# Changing a nanobody against a molybdate-binding protein

The nanobody covered a surface of mixed chemistry on the molybdate ABC transporter substrate-binding protein from Actinomycetaceae. Helices supplied methionine, isoleucine and lysine side chains, and the strands and loops beside them offered further hydrophobic patches, acidic groups and exposed backbone. All structures here were modelled, so every effect on binding is a prediction and not a measurement.

Target sequence: MKKTAKIFATLAAASMMLAACSGSPAPADKEGAEPQTLTVFAAASLNKVFPQIAEEVFEPANEGVKVSFSFEGSSTLVDQLKNGAPADVFASADTRNMDKATDADLVEAPEPFALNTLTLIVPAGNPGGVTGLDDSLKSAKVIKCHAEVPCGNLTNKVLNEAGIELTPVSEEQKVTDVRGKIESGEGDAGFVYMTDAIAAGDKVEIIPIDVKGVNEYPIAVVKDSKSGKLARKFIEAVLSDEGQELLKQYGFARP

Starting nanobody: QVQLQESGGGLVQAGGSLRLSCAASGSDLDDDFYGWYRQAPGKQREFVAISLGKYKRYAGSVKGRFTISRDNAKNTVYLQMNSLEPEDTAVYYCNVIEGYKLYWGQGTQVTVSA

Computed backbone of the complex, before any changes:
Amino acid sequence: MKKTAKIFATLAAASMMLAACSGSPAPADKEGAEPQTLTVFAAASLNKVFPQIAEEVFEPANEGVKVSFSFEGSSTLVDQLKNGAPADVFASADTRNMDKATDADLVEAPEPFALNTLTLIVPAGNPGGVTGLDDSLKSAKVIKCHAEVPCGNLTNKVLNEAGIELTPVSEEQKVTDVRGKIESGEGDAGFVYMTDAIAAGDKVEIIPIDVKGVNEYPIAVVKDSKSGKLARKFIEAVLSDEGQELLKQYGFARP
Amino acid sequence: QVQLQESGGGLVQAGGSLRLSCAASGSDLDDDFYGWYRQAPGKQREFVAISLGKYKRYAGSVKGRFTISRDNAKNTVYLQMNSLEPEDTAVYYCNVIEGYKLYWGQGTQVTVSA
Repeated sequence: MKKTAKIFATLAAASMMLAACSGSPAPADKEGAEPQTLTVFAAASLNKVFPQIAEEVFEPANEGVKVSFSFEGSSTLVDQLKNGAPADVFASADTRNMDKATDADLVEAPEPFALNTLTLIVPAGNPGGVTGLDDSLKSAKVIKCHAEVPCGNLTNKVLNEAGIELTPVSEEQKVTDVRGKIESGEGDAGFVYMTDAIAAGDKVEIIPIDVKGVNEYPIAVVKDSKSGKLARKFIEAVLSDEGQELLKQYGFARP
Repeated sequence: QVQLQESGGGLVQAGGSLRLSCAASGSDLDDDFYGWYRQAPGKQREFVAISLGKYKRYAGSVKGRFTISRDNAKNTVYLQMNSLEPEDTAVYYCNVIEGYKLYWGQGTQVTVSA
């Protein structure tokens, strides 16, 4: 069970009332102040780099603030926003899903912050014998994202351009689930972002493919945020030289 | 349009070293994807090494012996191959992804004699 990040369920402490010998109260008085939480809805492919940006760039410059992330497919996140889920920042893995938020008047003007491209991965050792965007995929257990998810939309464009029709063995709601199923060997090949391939490390091999187009990642402040100034500071951290260097280390490109 | 030209292949005795070069023209190299792949006679092309940003990965059969690197000022990617074995005999190809398109070089032959 997870939970309880807000667990300070703490006791009110110390009920010891040996007041008579109390020295000066400790400055632990700040413990009664709850840390301010910034809630960031971010595409699953950001699940390594965004926590690092928060820890290394944003939180040191904003004492008393913690970032809480929800990492899902961008289509899921925008649906949650449309249904009233509270968030302060939304970062999408494509413009199409950010446009849904903009069209519903849920976000301030988005800014592009990163680019990512599709690749093909296989389990280490390539047990399915996959060689590329070719007939080897037709006999392989292929895993991809659903079409409404940014990685699925880009995958479908790539497959259509290559003239390849597939019946995938499963379709996932976020790119990190595709990656996980290839890491475990459940599928023979999966379409993910290059950044996911890097994150998978030695568990997978990259099969390079010719990809036209790229997903542009936009980020925006959610209009109903009660922490709008802080949300903008998080976006500034992502756009800063330090944030962009971290993104580059994970394989994202500048827009 | 990116064009890639490999060089540095040849005949070498087992235990020896070679450095392959892959010079790019038509676009400046940056933090783009670069890779080395090889194809032995009668076999499918196989992964040797890749570099993307600061990440480098190697096939298990070459790890510790081969090193991928690049020189952005010269627009050139390298594969340093040490402790060569006869099983390393193959045509070696470099590739890049630039402008989201995959480009391959024409290949350079490496032959490792016992």

Residues are numbered sequentially along each chain, not by an antibody scheme. At the start, the binder's CDR1 touched target Met194 and Lys248, CDR2 lay across Ile198, and CDR3 reached Leu115, Val214 and the loop around Pro208. Each round began from the best design so far.

## Round 1: Y100F

Binder Tyr100, in CDR3, rested against target Leu115 and Val214. With phenylalanine there, predicted binding was reduced, and the starting design was kept. The variant had no reliable placement on the target. The hydroxyl may have mattered in this version of the loop, but the contacts did not show how.

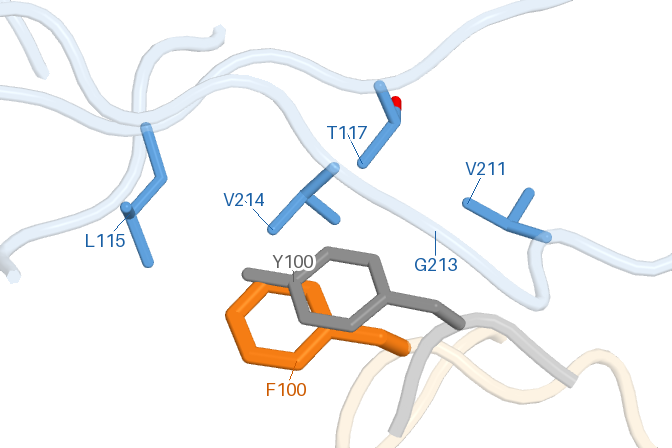
Y100F beside target Leu115 and Val214, with the old side chain in gray, the new one in orange and target residues in blue. In every panel, a dashed line is a polar contact in that particular model; the text counts only contacts that most of the models share.

## Round 2: L102D

Binder Leu102, also in CDR3, lay along target Pro208, Ile209 and Asp210. The aspartate variant was predicted to bind more weakly and was dropped. It yielded no trustworthy model of the complex. A carboxylate probably suited neither the nonpolar part of this loop nor the like charge of Asp210.

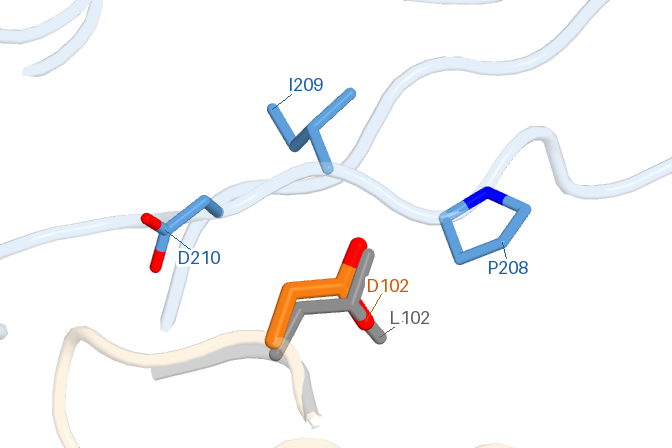
L102D near target Pro208, Ile209 and Asp210, with the two designs superimposed.

## Round 3: L52Y

In CDR2, binder Leu52 touched target Ile198 and Gly251. The modelled interface improved with tyrosine, and the change was carried forward.

Tyr52 kept both contacts, extended to target Gln249 and Tyr250, and hydrogen-bonded to the backbone from Gln249 to Gly251. A ring with a polar tip plausibly suited a site where a hydrophobic side chain adjoined exposed backbone. In the binder framework, Tyr37 also gained a hydrogen bond to the backbone of target Ile206, and Phe47 met target Glu205.

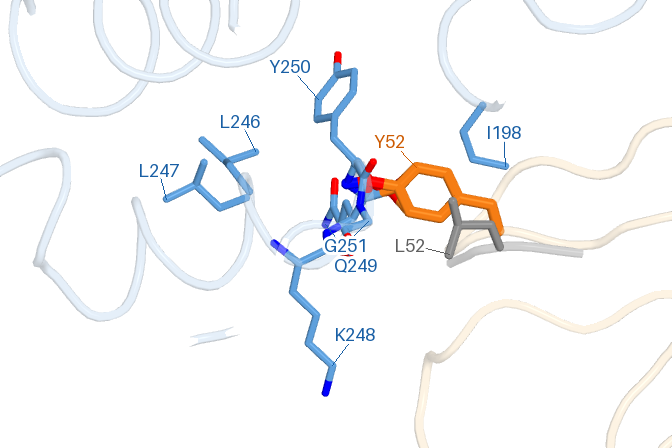
L52Y among target Ile198, Gln249, Tyr250 and Gly251, with the two designs superimposed.

## Round 4: L102A

Binder Leu102, now against target Pro208 and Ile209, was shortened to alanine. Computed binding went down sharply, so leucine stayed. No dependable binding arrangement emerged, which suggested that CDR3, as it then stood, relied on the larger side chain for support.

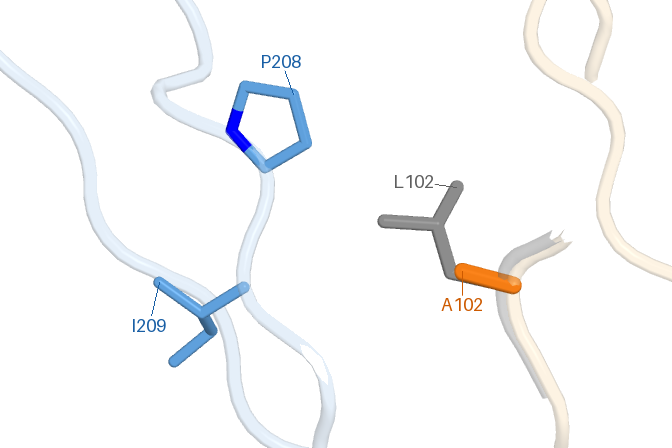
L102A next to target Pro208 and Ile209, with the two designs superimposed.

## Round 5: G99P

Binder Gly99, in CDR3, had no lasting contact with the target. Proline was predicted to stabilize the complex greatly, and the variant became the best design so far.

The backbone of Pro99 accepted a hydrogen bond from target Thr117. Meanwhile, binder Tyr100 lost its contact with Thr117, and binder Tyr52 lost its bond to target Gly251. This exchange hardly explained so large an effect. More likely, replacing flexible glycine with constrained proline held CDR3 in a shape that fitted the target.

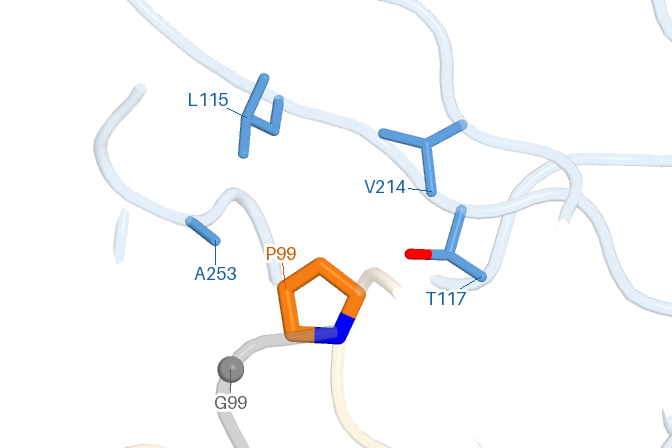
G99P near target Leu115, Thr117 and Val214, with the two designs superimposed.

## Round 6: R57N + Y100F

Binder Arg57, in CDR2, leaned on target Gly201 and Asp202, while binder Tyr100 touched target Leu115, Lys212 and Val214. Predicted binding was improved by the pair, and both changes were kept.

Asn57 stayed against Asp202 and hydrogen-bonded to the backbone of target Gly201 and Val204, a natural role for a short amide. Phe100 retained Leu115 and Val214, and binder Ile50 settled against target Ile206. The new hydrogen bonds offered a plausible explanation, but the contributions could not be separated. Y100F, unfavorable in round 1, was either offset by its partner or accommodated by the intervening changes.

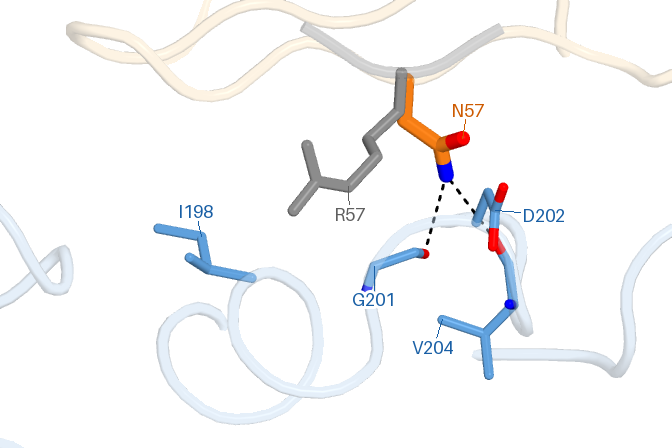
R57N with target Ile198, Gly201, Asp202 and Val204.

## Round 7: F33L

Binder Phe33, in CDR1, covered target Met194 and Ile198. The modelled interface deteriorated with leucine, and phenylalanine was retained.

Leu33 reached the same residues, and the binder even picked up contacts elsewhere, with target Gly129, Gly201 and Ile209. The contacts therefore did not explain the loss. The broad, flat ring may simply have covered this hydrophobic patch more fully.

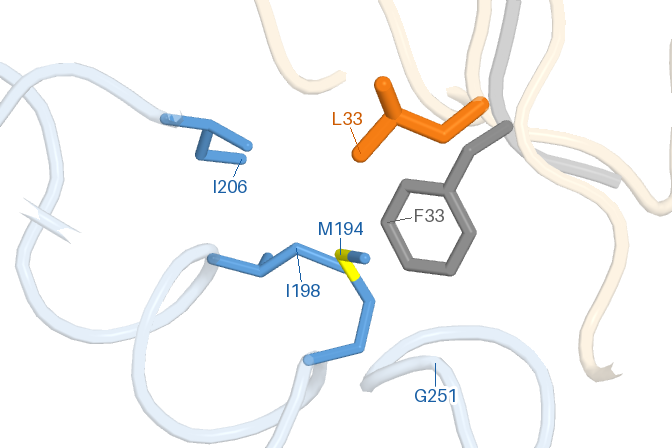
F33L facing target Met194 and Ile198.

## Round 8: G53V + K101G + L102A

Binder Gly53 in CDR2 and Lys101 in CDR3 had no persistent target contacts, while binder Leu102 lay against target Pro208 and Asp210. Computed binding went up, and all three changes were adopted.

Val53 packed against target Lys248, whose long hydrocarbon stem can support a nonpolar neighbor. Gly101 made no steady contact, and Ala102 only grazed the target loop from Pro208 to Asp210. No single change could be credited. Alanine had been costly in round 4, so the new packing may have compensated for it, or a CDR3 containing Pro99 and Gly101 may have needed leucine less.

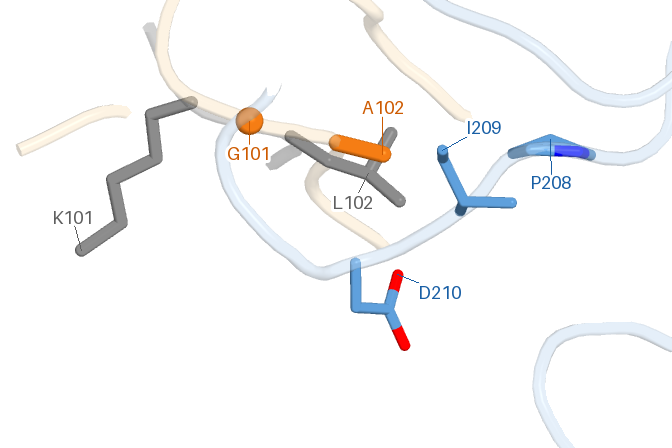
L102A and K101G near target Pro208, Ile209 and Asp210.

## Round 9: D30E + Y55H + N95Q

Binder Asp30 in CDR1 brushed target Lys248, Tyr55 in CDR2 rested on target Ile198, and Asn95 in CDR3 sat against target Pro208. Together, the changes were predicted to destabilize the complex, and none was kept.

Glu30 had no steady contact, and Gln95 scarcely reached Pro208. His55 held on to Ile198 and bonded to the backbone of target Gln249, while the backbone of binder Tyr58 bonded to target Asp202. However, binder Asn57 lost its hydrogen bonds to target Gly201 and Val204. That loss may have outweighed the gains, though the responsible change was not isolated.

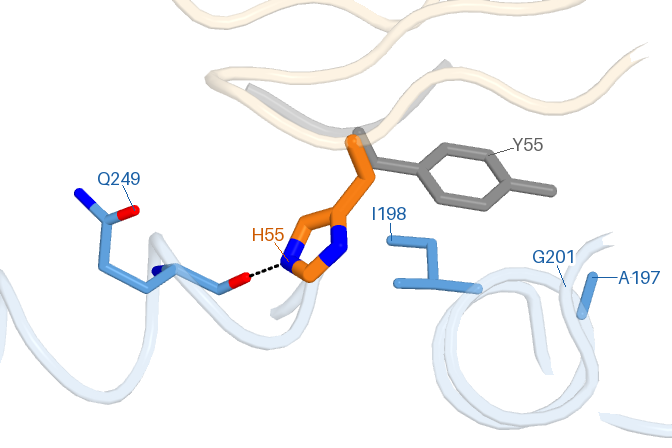
Y55H among target Ala197, Ile198, Gly201 and Gln249.

## Round 10: Y52K + V53L + I97T

Binder Tyr52 touched target Ile198, Lys248 and Gly251 and hydrogen-bonded to the Lys248 backbone. Binder Val53 also met Lys248, and Ile97 in CDR3 spanned target Met194 and Pro208. The variant was predicted to bind far more weakly and was set aside.

Lys52 made only glancing contacts, and Thr97 left Met194 and Pro208, merely skimming target Lys212. Leu53 kept Lys248 and added target Gln249, but binder Tyr37 lost its bond to target Ile206. Giving up hydrophobic packing at both 52 and 97 was a likely cause, with each position's share unknown.

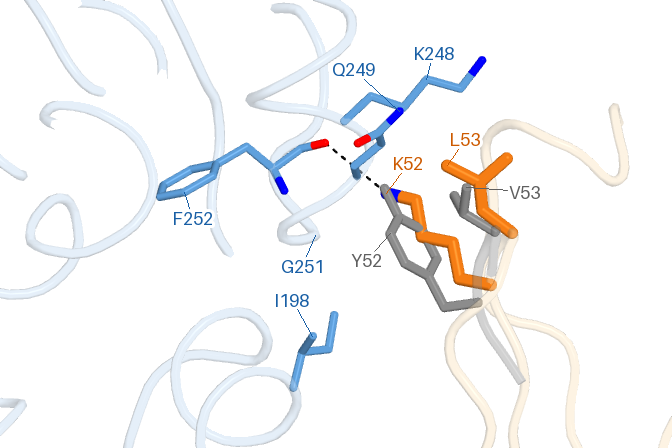
Y52K and V53L near target Ile198, Lys248, Gln249 and Gly251.

## Round 11: D30E

Binder Asp30, in marginal contact with target Lys248, was lengthened to glutamate on its own. Predicted binding was essentially unchanged, and aspartate remained. Glu30 touched Lys248 just as lightly. This suggested that the loss in round 9 came mainly from Y55H, N95Q or both.

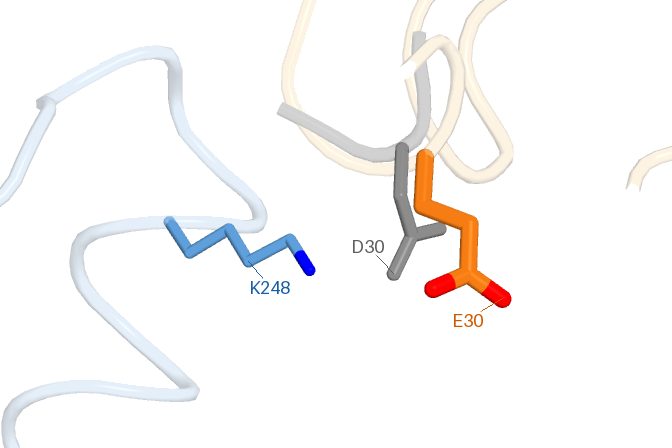
D30E beside target Lys248.

## Round 12: Y52H

Histidine replaced binder Tyr52, which lay against target Ile198, Lys248 and Gly251. Computed binding stayed about level, and the best design so far kept tyrosine.

His52 preserved the packing on Ile198 and Gly251 and the hydrogen bond to the Lys248 backbone. Nearby, binder Phe33 reached target Gly251 and binder Val53 reached target Gln249. A smaller polar ring could apparently do much the same job.

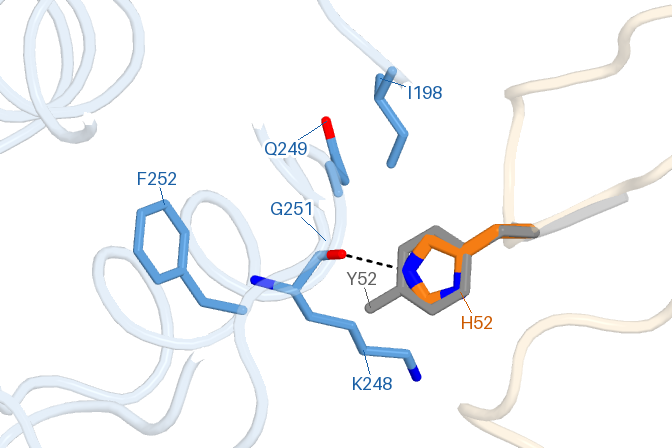
Y52H with target Ile198, Lys248 and Gly251.

## Round 13: Y55L

Binder Tyr55 rested on target Ile198. Leucine in its place reduced predicted binding and was not carried forward.

Leu55 still touched Ile198, but binder Asn57 lost its hydrogen bonds to target Gly201 and Val204 and its contact with Asp202, now only packing against Gly201. The same pattern had accompanied histidine in round 9. Tyr55 therefore seemed to help position Asn57, beyond making a contact of its own.

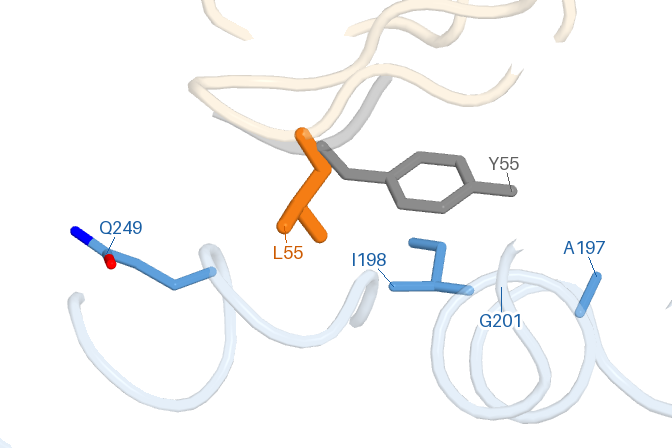
Y55L near target Ala197, Ile198 and Gly201.

## Round 14: Y52R

Binder Tyr52, set between target Ile198, Lys248 and Gly251, was changed to arginine. The modelled interface deteriorated, and tyrosine stayed.

Arg52 hydrogen-bonded to the backbone of target Lys248 and Phe252 and packed against Lys248 and Gly251, but it left Ile198. Tyrosine and histidine had combined Ile198 packing with backbone bonding, whereas leucine offered only packing and lysine did neither well. The site appeared to favor both together, and a positive charge near Lys248 may have been a further cost.

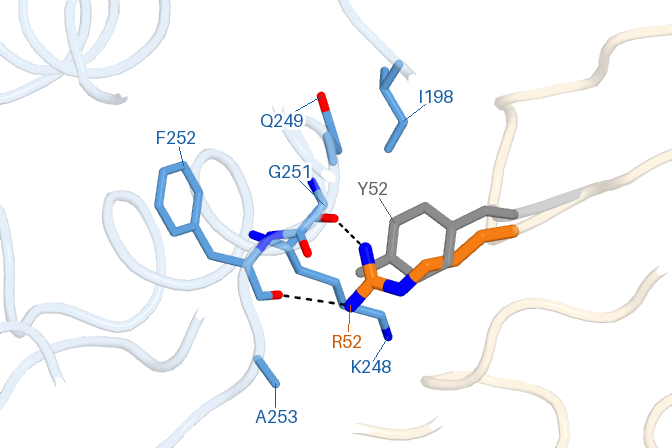
Y52R among target Ile198, Lys248, Gly251 and Phe252.

## The final design

The best design overall came from round 8 and carried L52Y + G53V + R57N + G99P + Y100F + K101G + L102A. It was predicted to bind far more tightly than the starting nanobody, and its interface was modelled with confidence.

Final nanobody: QVQLQESGGGLVQAGGSLRLSCAASGSDLDDDFYGWYRQAPGKQREFVAISYVKYKNYAGSVKGRFTISRDNAKNTVYLQMNSLEPEDTAVYYCNVIEPFGAYWGQGTQVTVSA

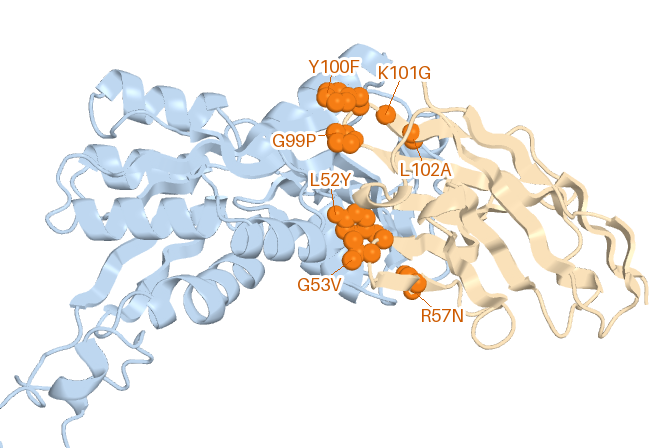
The whole final complex, with the target in pale blue, the binder in pale orange and side chains that differ from the start as orange spheres.

## What this target wants from a binder

The predictions favored hydrophobic cover over target Met194 and Ile198, with hydrogen bonds to the surrounding backbone. On the binder, that meant phenylalanine at 33, a polar ring such as tyrosine or histidine at 52, and tyrosine at 55. Asparagine at 57 and valine at 53 fitted the target's Gly201–Val204 backbone and Lys248, respectively, although neither was tested alone.

In CDR3, the predictions strongly favored proline at 99, probably for loop shape, since its Thr117 bond did not persist in the final model. Binder Ile97 covered target Met194 and Pro208, and Phe100 lay against target Lys212 and Val214. Framework Tyr37 and Trp104 also met Pro208, while binder Asp31 and Lys63 formed salt bridges with target Lys248 and Asp202. These last four binder positions were never varied.

The predictions argued against long cationic side chains at 52, leucine at 33 or 55, and aspartate at 102 near target Asp210. Removing the hydroxyl at 100 or shortening 102 to alanine was unfavorable alone in early designs, and was favored only later, alongside other changes.